# Editing a nanobody against a GNAT family N-acetyltransferase

The site on this GNAT family N-acetyltransferase posed a problem of mixed chemistry. Small, nonpolar side chains lay among charged ones, several of them arginines. A binder had to cover the nonpolar surface without burying charges that lacked a partner.

Target sequence: MTYALTHDHALRRFDLAQDGVPVAHALYEERGDRLAIYHTEVDRTLRGRGVGAELVSRVLDEVRSTGKSVIPACAYVRSFIADNPEYGDLVA

Starting nanobody: EVKLVESGGGLVQPGGSLRLSCAASGSISSILIFGWYRQTPGKQRDLVADIISGGGPEYGDSVKGRFTISRDNTKNTVYLQMNSLKPEDTAVYYCYGFSSDLSEYWGQGTQVTVSS

Predicted structure:
């Protein structure tokens, strides 16, 4: 049905839910106005179904909406940005 | 543009130590991720260690506690101190850089051989 992203500022984590069920998350560290995304995880049963791309696209959209930038410290996020260069302006 | 030059590889006995250096030249202030990968013949390059801009080091599981990465910003150099070396550490070690313009940079590689 639908995806929803939530942002836990205290845990420095983004959670992606599908129909209210947690399916993926991203962990980051704050460096001023830069979020260093160092880990992404997708529910094992959902690998290869685009959940990781959905997570990262929504995380990057939220980073843009808040005027912040990202350091793609995780190889998955680097690969995602290489495949989706419209997000390249967020890397700082 | 960035150029990476590795040094410090060689032959060492099991239990020994080596220190690798990687000097970066060019647009150094734009490098967000600086570190080391290694590759054995027929296998993919594996992360050994890296440092992100404004952050601390990250290590591959097989080297935690034995290897230490450090960065000297005044010399634009990253170092890998490799202790308690094992035959399984034998590989070509590549310096790696990722810049804010999304470019990836690789050194030419330096051979590390751990053999008695």
């Amino acid at each position: 049905m639908t995806y929803a992203l939530t942002h836990d500022h205290a845990l420095r984590r983004f959670d992606l839910a599908q129909d209210g069920v947690p399916v993926a998350h991203a962990l980051y560290e704050e460096r001023g106005d830069r979020l260093a995304i160092y880990h992404t995880e997708v529910d094992r049963t959902l690998r290869g179904r685009g959940v990781g791309a959905e997570l990262v696209s929504r995380v990057l959209d939220e980073v843009r909406s808040t005027g912040k930038s990202v350091i793609p410290a995780c190889a998955y996020v680097r690969s995602f940005i290489a495949d989706n260069p419209e997000y390249g302006d967020l890397v700082a | 543009e960035v150029k990476l030059v590795e040094s410090g590889g060689g032959l060492v006995q099991p239990g020994g130590s080596l220190r690798l250096s990687c000097a970066a030249s060019g647009s150094i202030s734009s490098i967000l991720i600086f570190g080391w990968y290694r590759q054995t013949p027929g296998k993919q390059r594996d992360l050994v260690a890296d440092i992100i801009s404004g952050g601390g080091p990250e290590y591959g599981d097989s080297v935690k506690g034995r290897f230490t990465i450090s960065r000297d910003n005044t010399k634009n150099t990253v170092y890998l101190q490799m202790n308690s070396l094992k035959p399984e550490d034998t590989a070509v070690y590549y310096c790696y850089g990722f810049s804010s313009d999304l470019s990836e940079y690789w050194g030419q590689g330096t051979q590390v051989t751990v053999s008695s």

Residues are numbered sequentially along each chain, not by an antibody scheme. All structures and binding outcomes here were predicted by computer, not measured.

In the starting model, the nanobody's CDR1 residues L32 and I33 rested against target A92 and R78, respectively. In CDR2, I52 met target A73, and the G54 backbone hydrogen-bonded to target R31. In CDR3, F98 lay against target P72, R78 and V91, and L102 against target I81 and V91. Each candidate carried edits to the baseline, the best nanobody up to that point.

## L32Q/S53Y/Y96I

The L32Q/S53Y/Y96I candidate was expected to be a far weaker binder and was discarded. It could not be placed reliably on the target. Previously, L32 had covered target A92, S53 had grazed target R31, R34 and I71, and Y96 had brushed target R78. Added polarity at 32, added bulk at 53 or the missing ring at 96 could each have been responsible.

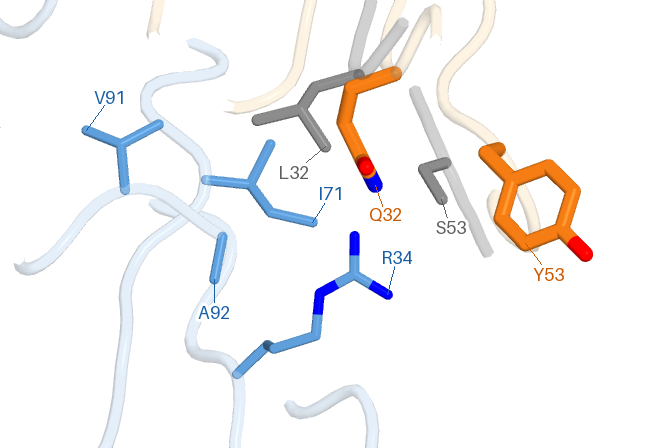
L32Q and S53Y overlaid on the earlier pose near target R34, I71, V91 and A92, with old side chains gray, new ones orange and target residues blue. Only one of the repeated predictions is pictured each time, with dashes for its possible hydrogen bonds; the text goes by what most predictions agree on, which may be fewer bonds.

## S53D/L102V

With S53D/L102V, the prediction was a stronger binder, which became the baseline. Where serine had made only slight contact, D53 formed a salt bridge and a backbone hydrogen bond with target R34. V102 kept the leucine's contacts with target I81 and V91 and added G88. An acid suited the nearby arginines, although the gain could not be divided between the edits.

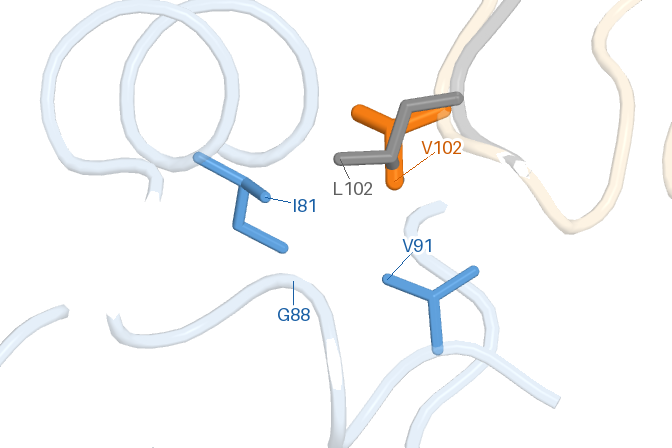
L102V beside target I81, G88 and V91.

## I33V/F34L/G54I

I33V/F34L/G54I was also expected to give a stronger binder, and all three edits were kept. I33 had pressed against target I71 and R78, whereas V33 only skimmed target P72, A73 and R78. Binder position 34 had no lasting contact either way, and I54 preserved the backbone bond to target R31.

Elsewhere, D50 gained a salt bridge with target R78, I52 settled against target A73, and E58 met target C74. D53 lost its bridge to target R34, and V102 left target I81. The benefit may have come from this wider rearrangement.

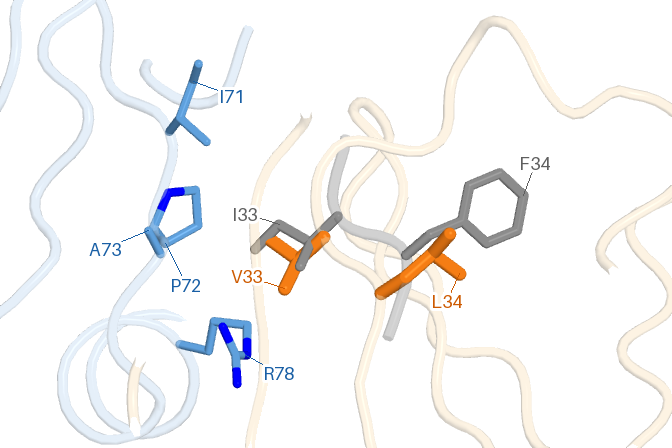
I33V and F34L with target I71, P72, A73 and R78.

## D50T/I54V/S99I

A far weaker binder was predicted for D50T/I54V/S99I, so the baseline stood. No dependable pose emerged. Threonine could not reproduce the salt bridge from D50 to target R78, a plausible cost. However, the candidate also shortened I54, whose backbone bonded to target R31, and enlarged S99, which had grazed target V91.

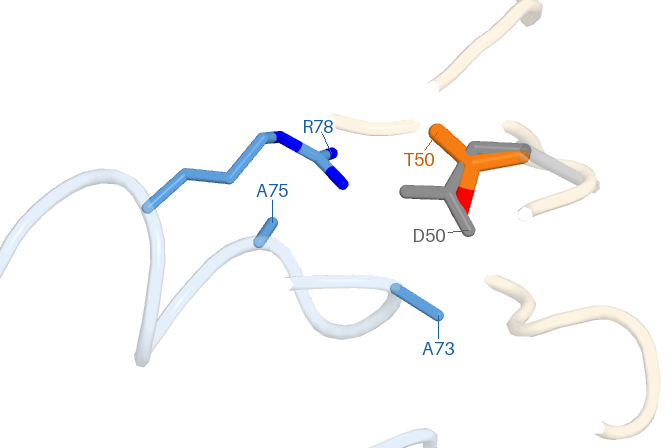
D50T overlaid on the earlier pose near target A73, A75 and R78.

## I52L

I52L alone was expected to make a far weaker binder and was rejected. I52 had rested against target A73, but with leucine the binding position became uncertain. The two residues are nonpolar isomers, which suggested that shape mattered: isoleucine branches next to the backbone, leucine one carbon farther out.

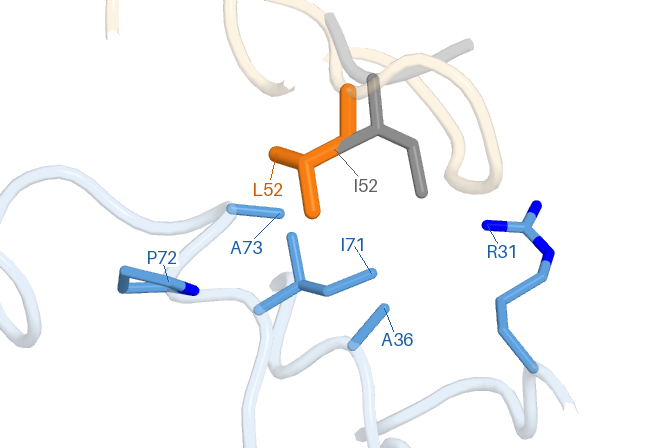
I52L overlaid on the earlier pose near target R31, A36, I71, P72 and A73.

## G56A

G56A yielded what was expected to be a stronger binder, and it entered the baseline. Glycine had scarcely reached target Y38, while alanine sat against it. The added methyl group probably filled a small gap beside the aromatic ring, and it may also have stiffened CDR2.

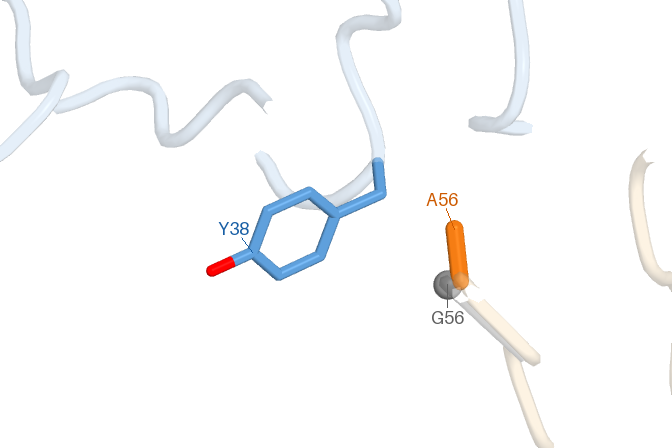
G56A beside target Y38.

## E58Q/V102I

The pair E58Q/V102I was set aside as a far weaker binder in the prediction. It had no trustworthy pose. E58 had contacted target C74 and hydrogen-bonded to the backbone of target A75, while V102 had met target G88 and V91. Glutamine removed a charge and isoleucine added bulk, and either could have upset the fit.

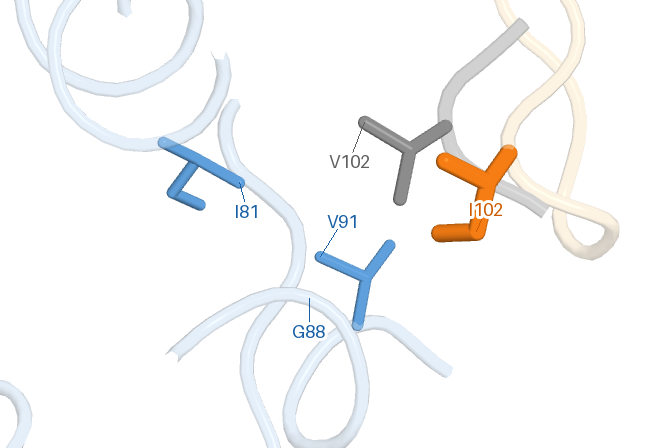
V102I overlaid on the earlier pose near target I81, G88 and V91.

## P57T

P57T was expected to be a weaker binder and was not kept. Proline had made no stable target contact, and threonine only brushed target Y38. I52 gained contact with target I71, but I54 lost its backbone bond to target R31. Removing the rigid proline may have altered how CDR2 presented its other residues.

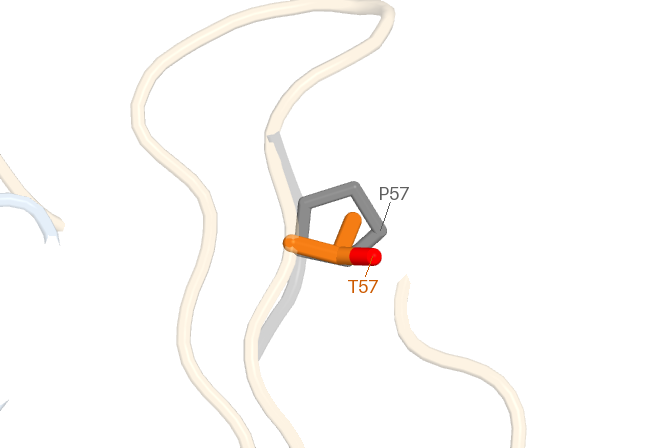
P57T, with no target residue close enough to be drawn.

## L32R

For L32R, the expectation was a far weaker binder, leaving the baseline unchanged. Leucine had covered target A92, whereas the arginine candidate found no convincing placement. A long, positive side chain was probably a poor substitute at a nonpolar contact on a surface already rich in arginine.

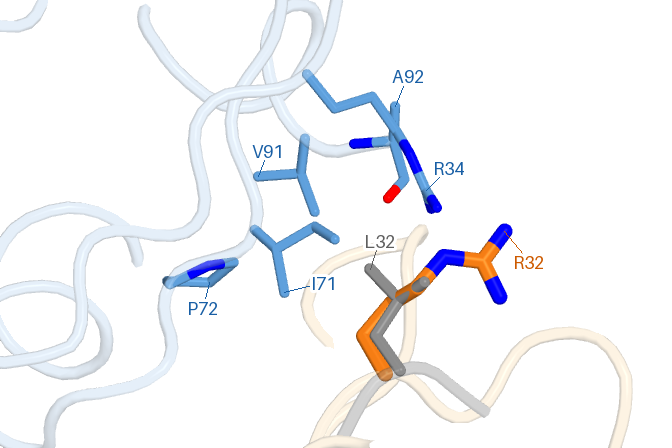
L32R near target R34, I71, P72, V91 and A92.

## F98M

F98M, too, was expected to be a far weaker binder and was dropped. The phenylalanine ring had lain against target P72, R78 and V91, and without it the pose was unreliable. Methionine is nonpolar but flexible, and it presumably could not replace a flat aromatic face against proline and arginine.

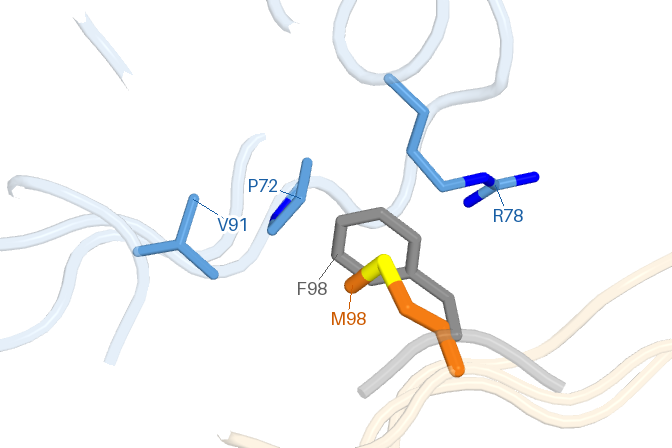
F98M overlaid on the earlier pose near target P72, R78 and V91.

## E58I

The prediction for E58I was a far weaker binder, and glutamate was retained. Isoleucine gave up the contact with target C74 and the hydrogen bond to the target A75 backbone, merely grazing target Y38 and A73. I54 gained contact with target R31, but A56 lost target Y38. Together with the earlier glutamine candidate, this suggested a preference for a carboxylate at 58.

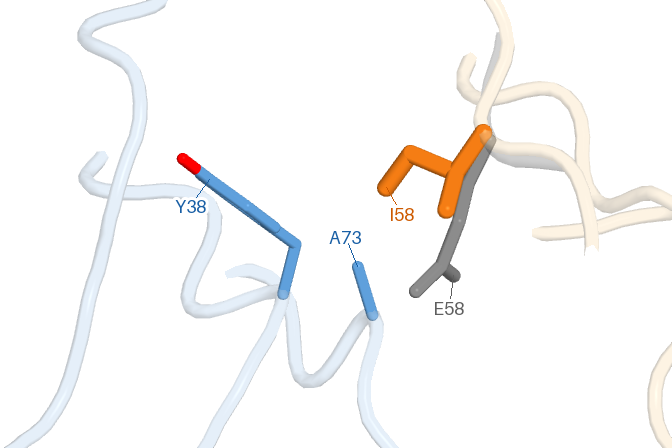
E58I near target Y38 and A73, with the old binder overlaid on the new pose.

## L32F/D50N/D53P

Combining L32F/D50N/D53P gave a candidate expected to be a far weaker binder, and it was discarded. Its position on the target was unresolved. The edits removed the acids through which D50 paired with target R78 and D53, by then, with target R31. They also put a ring where L32 had met target A92, so no single cause could be isolated.

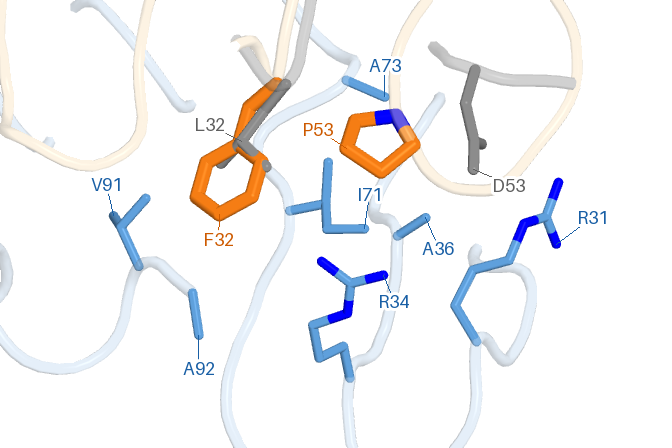
L32F and D53P overlaid on the earlier pose near target R31, R34, I71 and A92.

## L32V/D50R/Y96G

L32V/D50R/Y96G was predicted to be a far weaker binder and did not replace the baseline. It likewise lacked a credible pose. Target R78 had formed a salt bridge with D50 and both a hydrogen bond and close contact with Y96. The edits offered it a like charge and removed the tyrosine, while also shortening the side chain that had reached target A92.

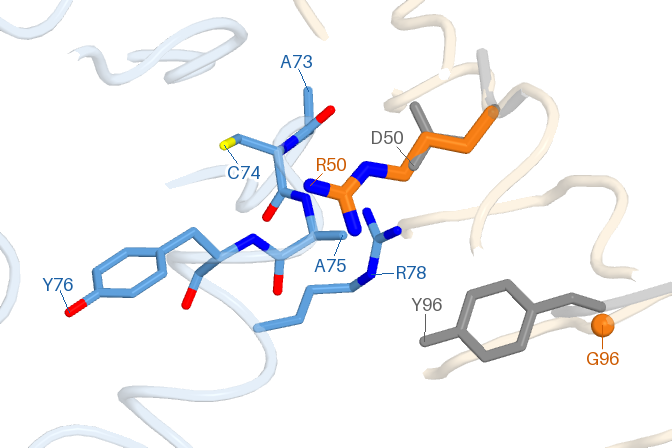
D50R and Y96G overlaid on the earlier pose near target A73, A75, Y76 and R78.

## I28T/P57T/S100L

A stronger binder was expected from I28T/P57T/S100L, which became the baseline. Positions 28 and 57 had no persistent target contact before or after. S100 had grazed target V91, whereas L100 made a backbone hydrogen bond with target R34.

The pose shifted. L32 left target A92 and joined V33 against target A73, I52 moved from target A73 to Y38, and D50 lost its bridge to target R78. P57T had been unfavorable alone, so either its companions outweighed it or the new pose accommodated it.

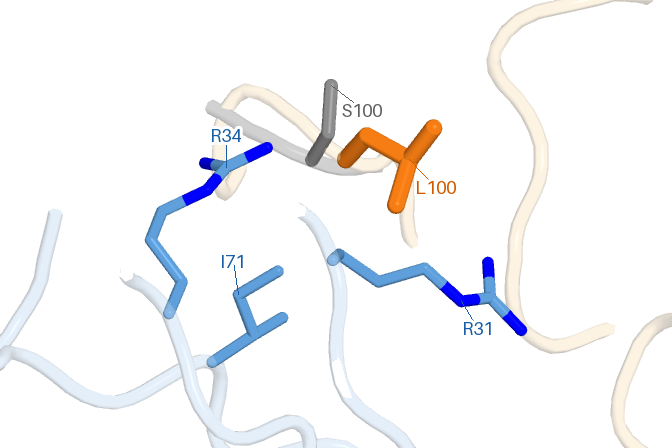
S100L near target R31, R34 and I71, with the old binder overlaid on the new pose.

## L32N/D50F/D53L

L32N/D50F/D53L produced a far weaker predicted binder and was rejected. No secure pose was found. Asparagine put a polar group where L32 had covered target A73, and leucine removed the salt bridge from D53 to target R31. D50 now only brushed target R78, but a bulky phenylalanine there could also have interfered.

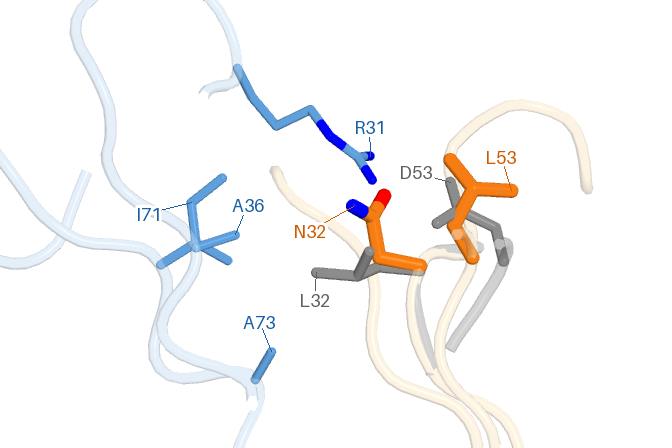
L32N and D53L overlaid on the earlier pose near target R31, A36, I71 and A73.

## L32K/L100V/V102I

With L32K/L100V/V102I, the nanobody was expected to be a far weaker binder, and the baseline held. The candidate adopted a different pose. In place of the leucine's contact with target A73, K32 met target Y38 and formed a salt bridge with target E29, but it lay near the like charge of target R12. V100 met target E29 instead of bonding to target R34. Position 102 moved from target V91 to E29, E30, R31, A36 and I71. These new contacts apparently did not compensate for the arrangement they displaced.

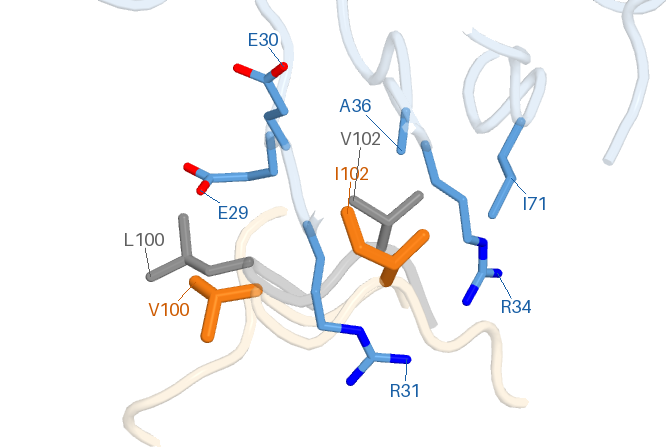
V102I and L100V near target E29, E30, R31, R34 and I71, with the old binder overlaid on the new pose.

## The resulting design

The best design carried I28T/I33V/F34L/S53D/G54I/G56A/P57T/S100L/L102V. It was expected to be a far stronger binder than the starting nanobody, and its interface was modelled with confidence.

Final sequence: EVKLVESGGGLVQPGGSLRLSCAASGSTSSILVLGWYRQTPGKQRDLVADIIDIGATEYGDSVKGRFTISRDNTKNTVYLQMNSLKPEDTAVYYCYGFSLDVSEYWGQGTQVTVSS

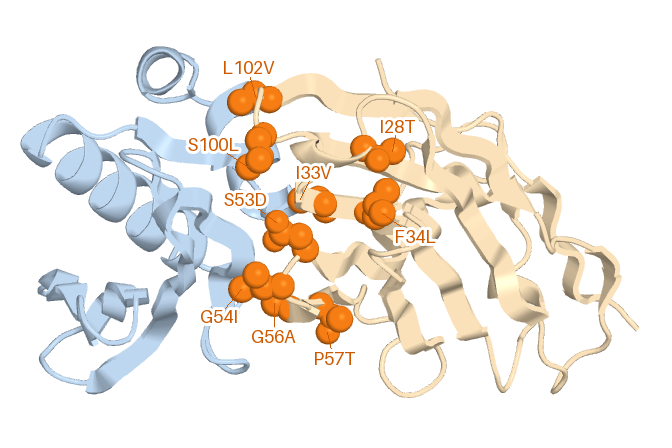
The final complex, with the target pale blue, the binder pale orange and side chains that differ from the start as orange spheres.

## What the predictions favor

The predictions favored aromatic side chains around target R78. Binder F98 lay against it and target I71 and P72, while Y96 and framework Y37 hydrogen-bonded to it.

Aliphatic side chains suited the neighboring surface: L32 and V33 at target A73, I52 and A56 at target Y38, and V102 at target V91. I54 rested against target E29, and L100 made a backbone bond with target R34.

Acids suited the polar positions. D53 paired with target R31, framework D61 paired with target R47, and E58 hydrogen-bonded to target H39. The bridge from D50 to target R78 proved dispensable, although every candidate that replaced D50, always alongside other edits, was predicted to be far weaker.

The clearest things to avoid, each tested alone before the pose shifted, were arginine at 32, leucine at 52, isoleucine at 58 and methionine at 98. Even substitutions that preserved nonpolar character could be costly, so the predictions favored matching the shape of each side chain as well as its chemistry.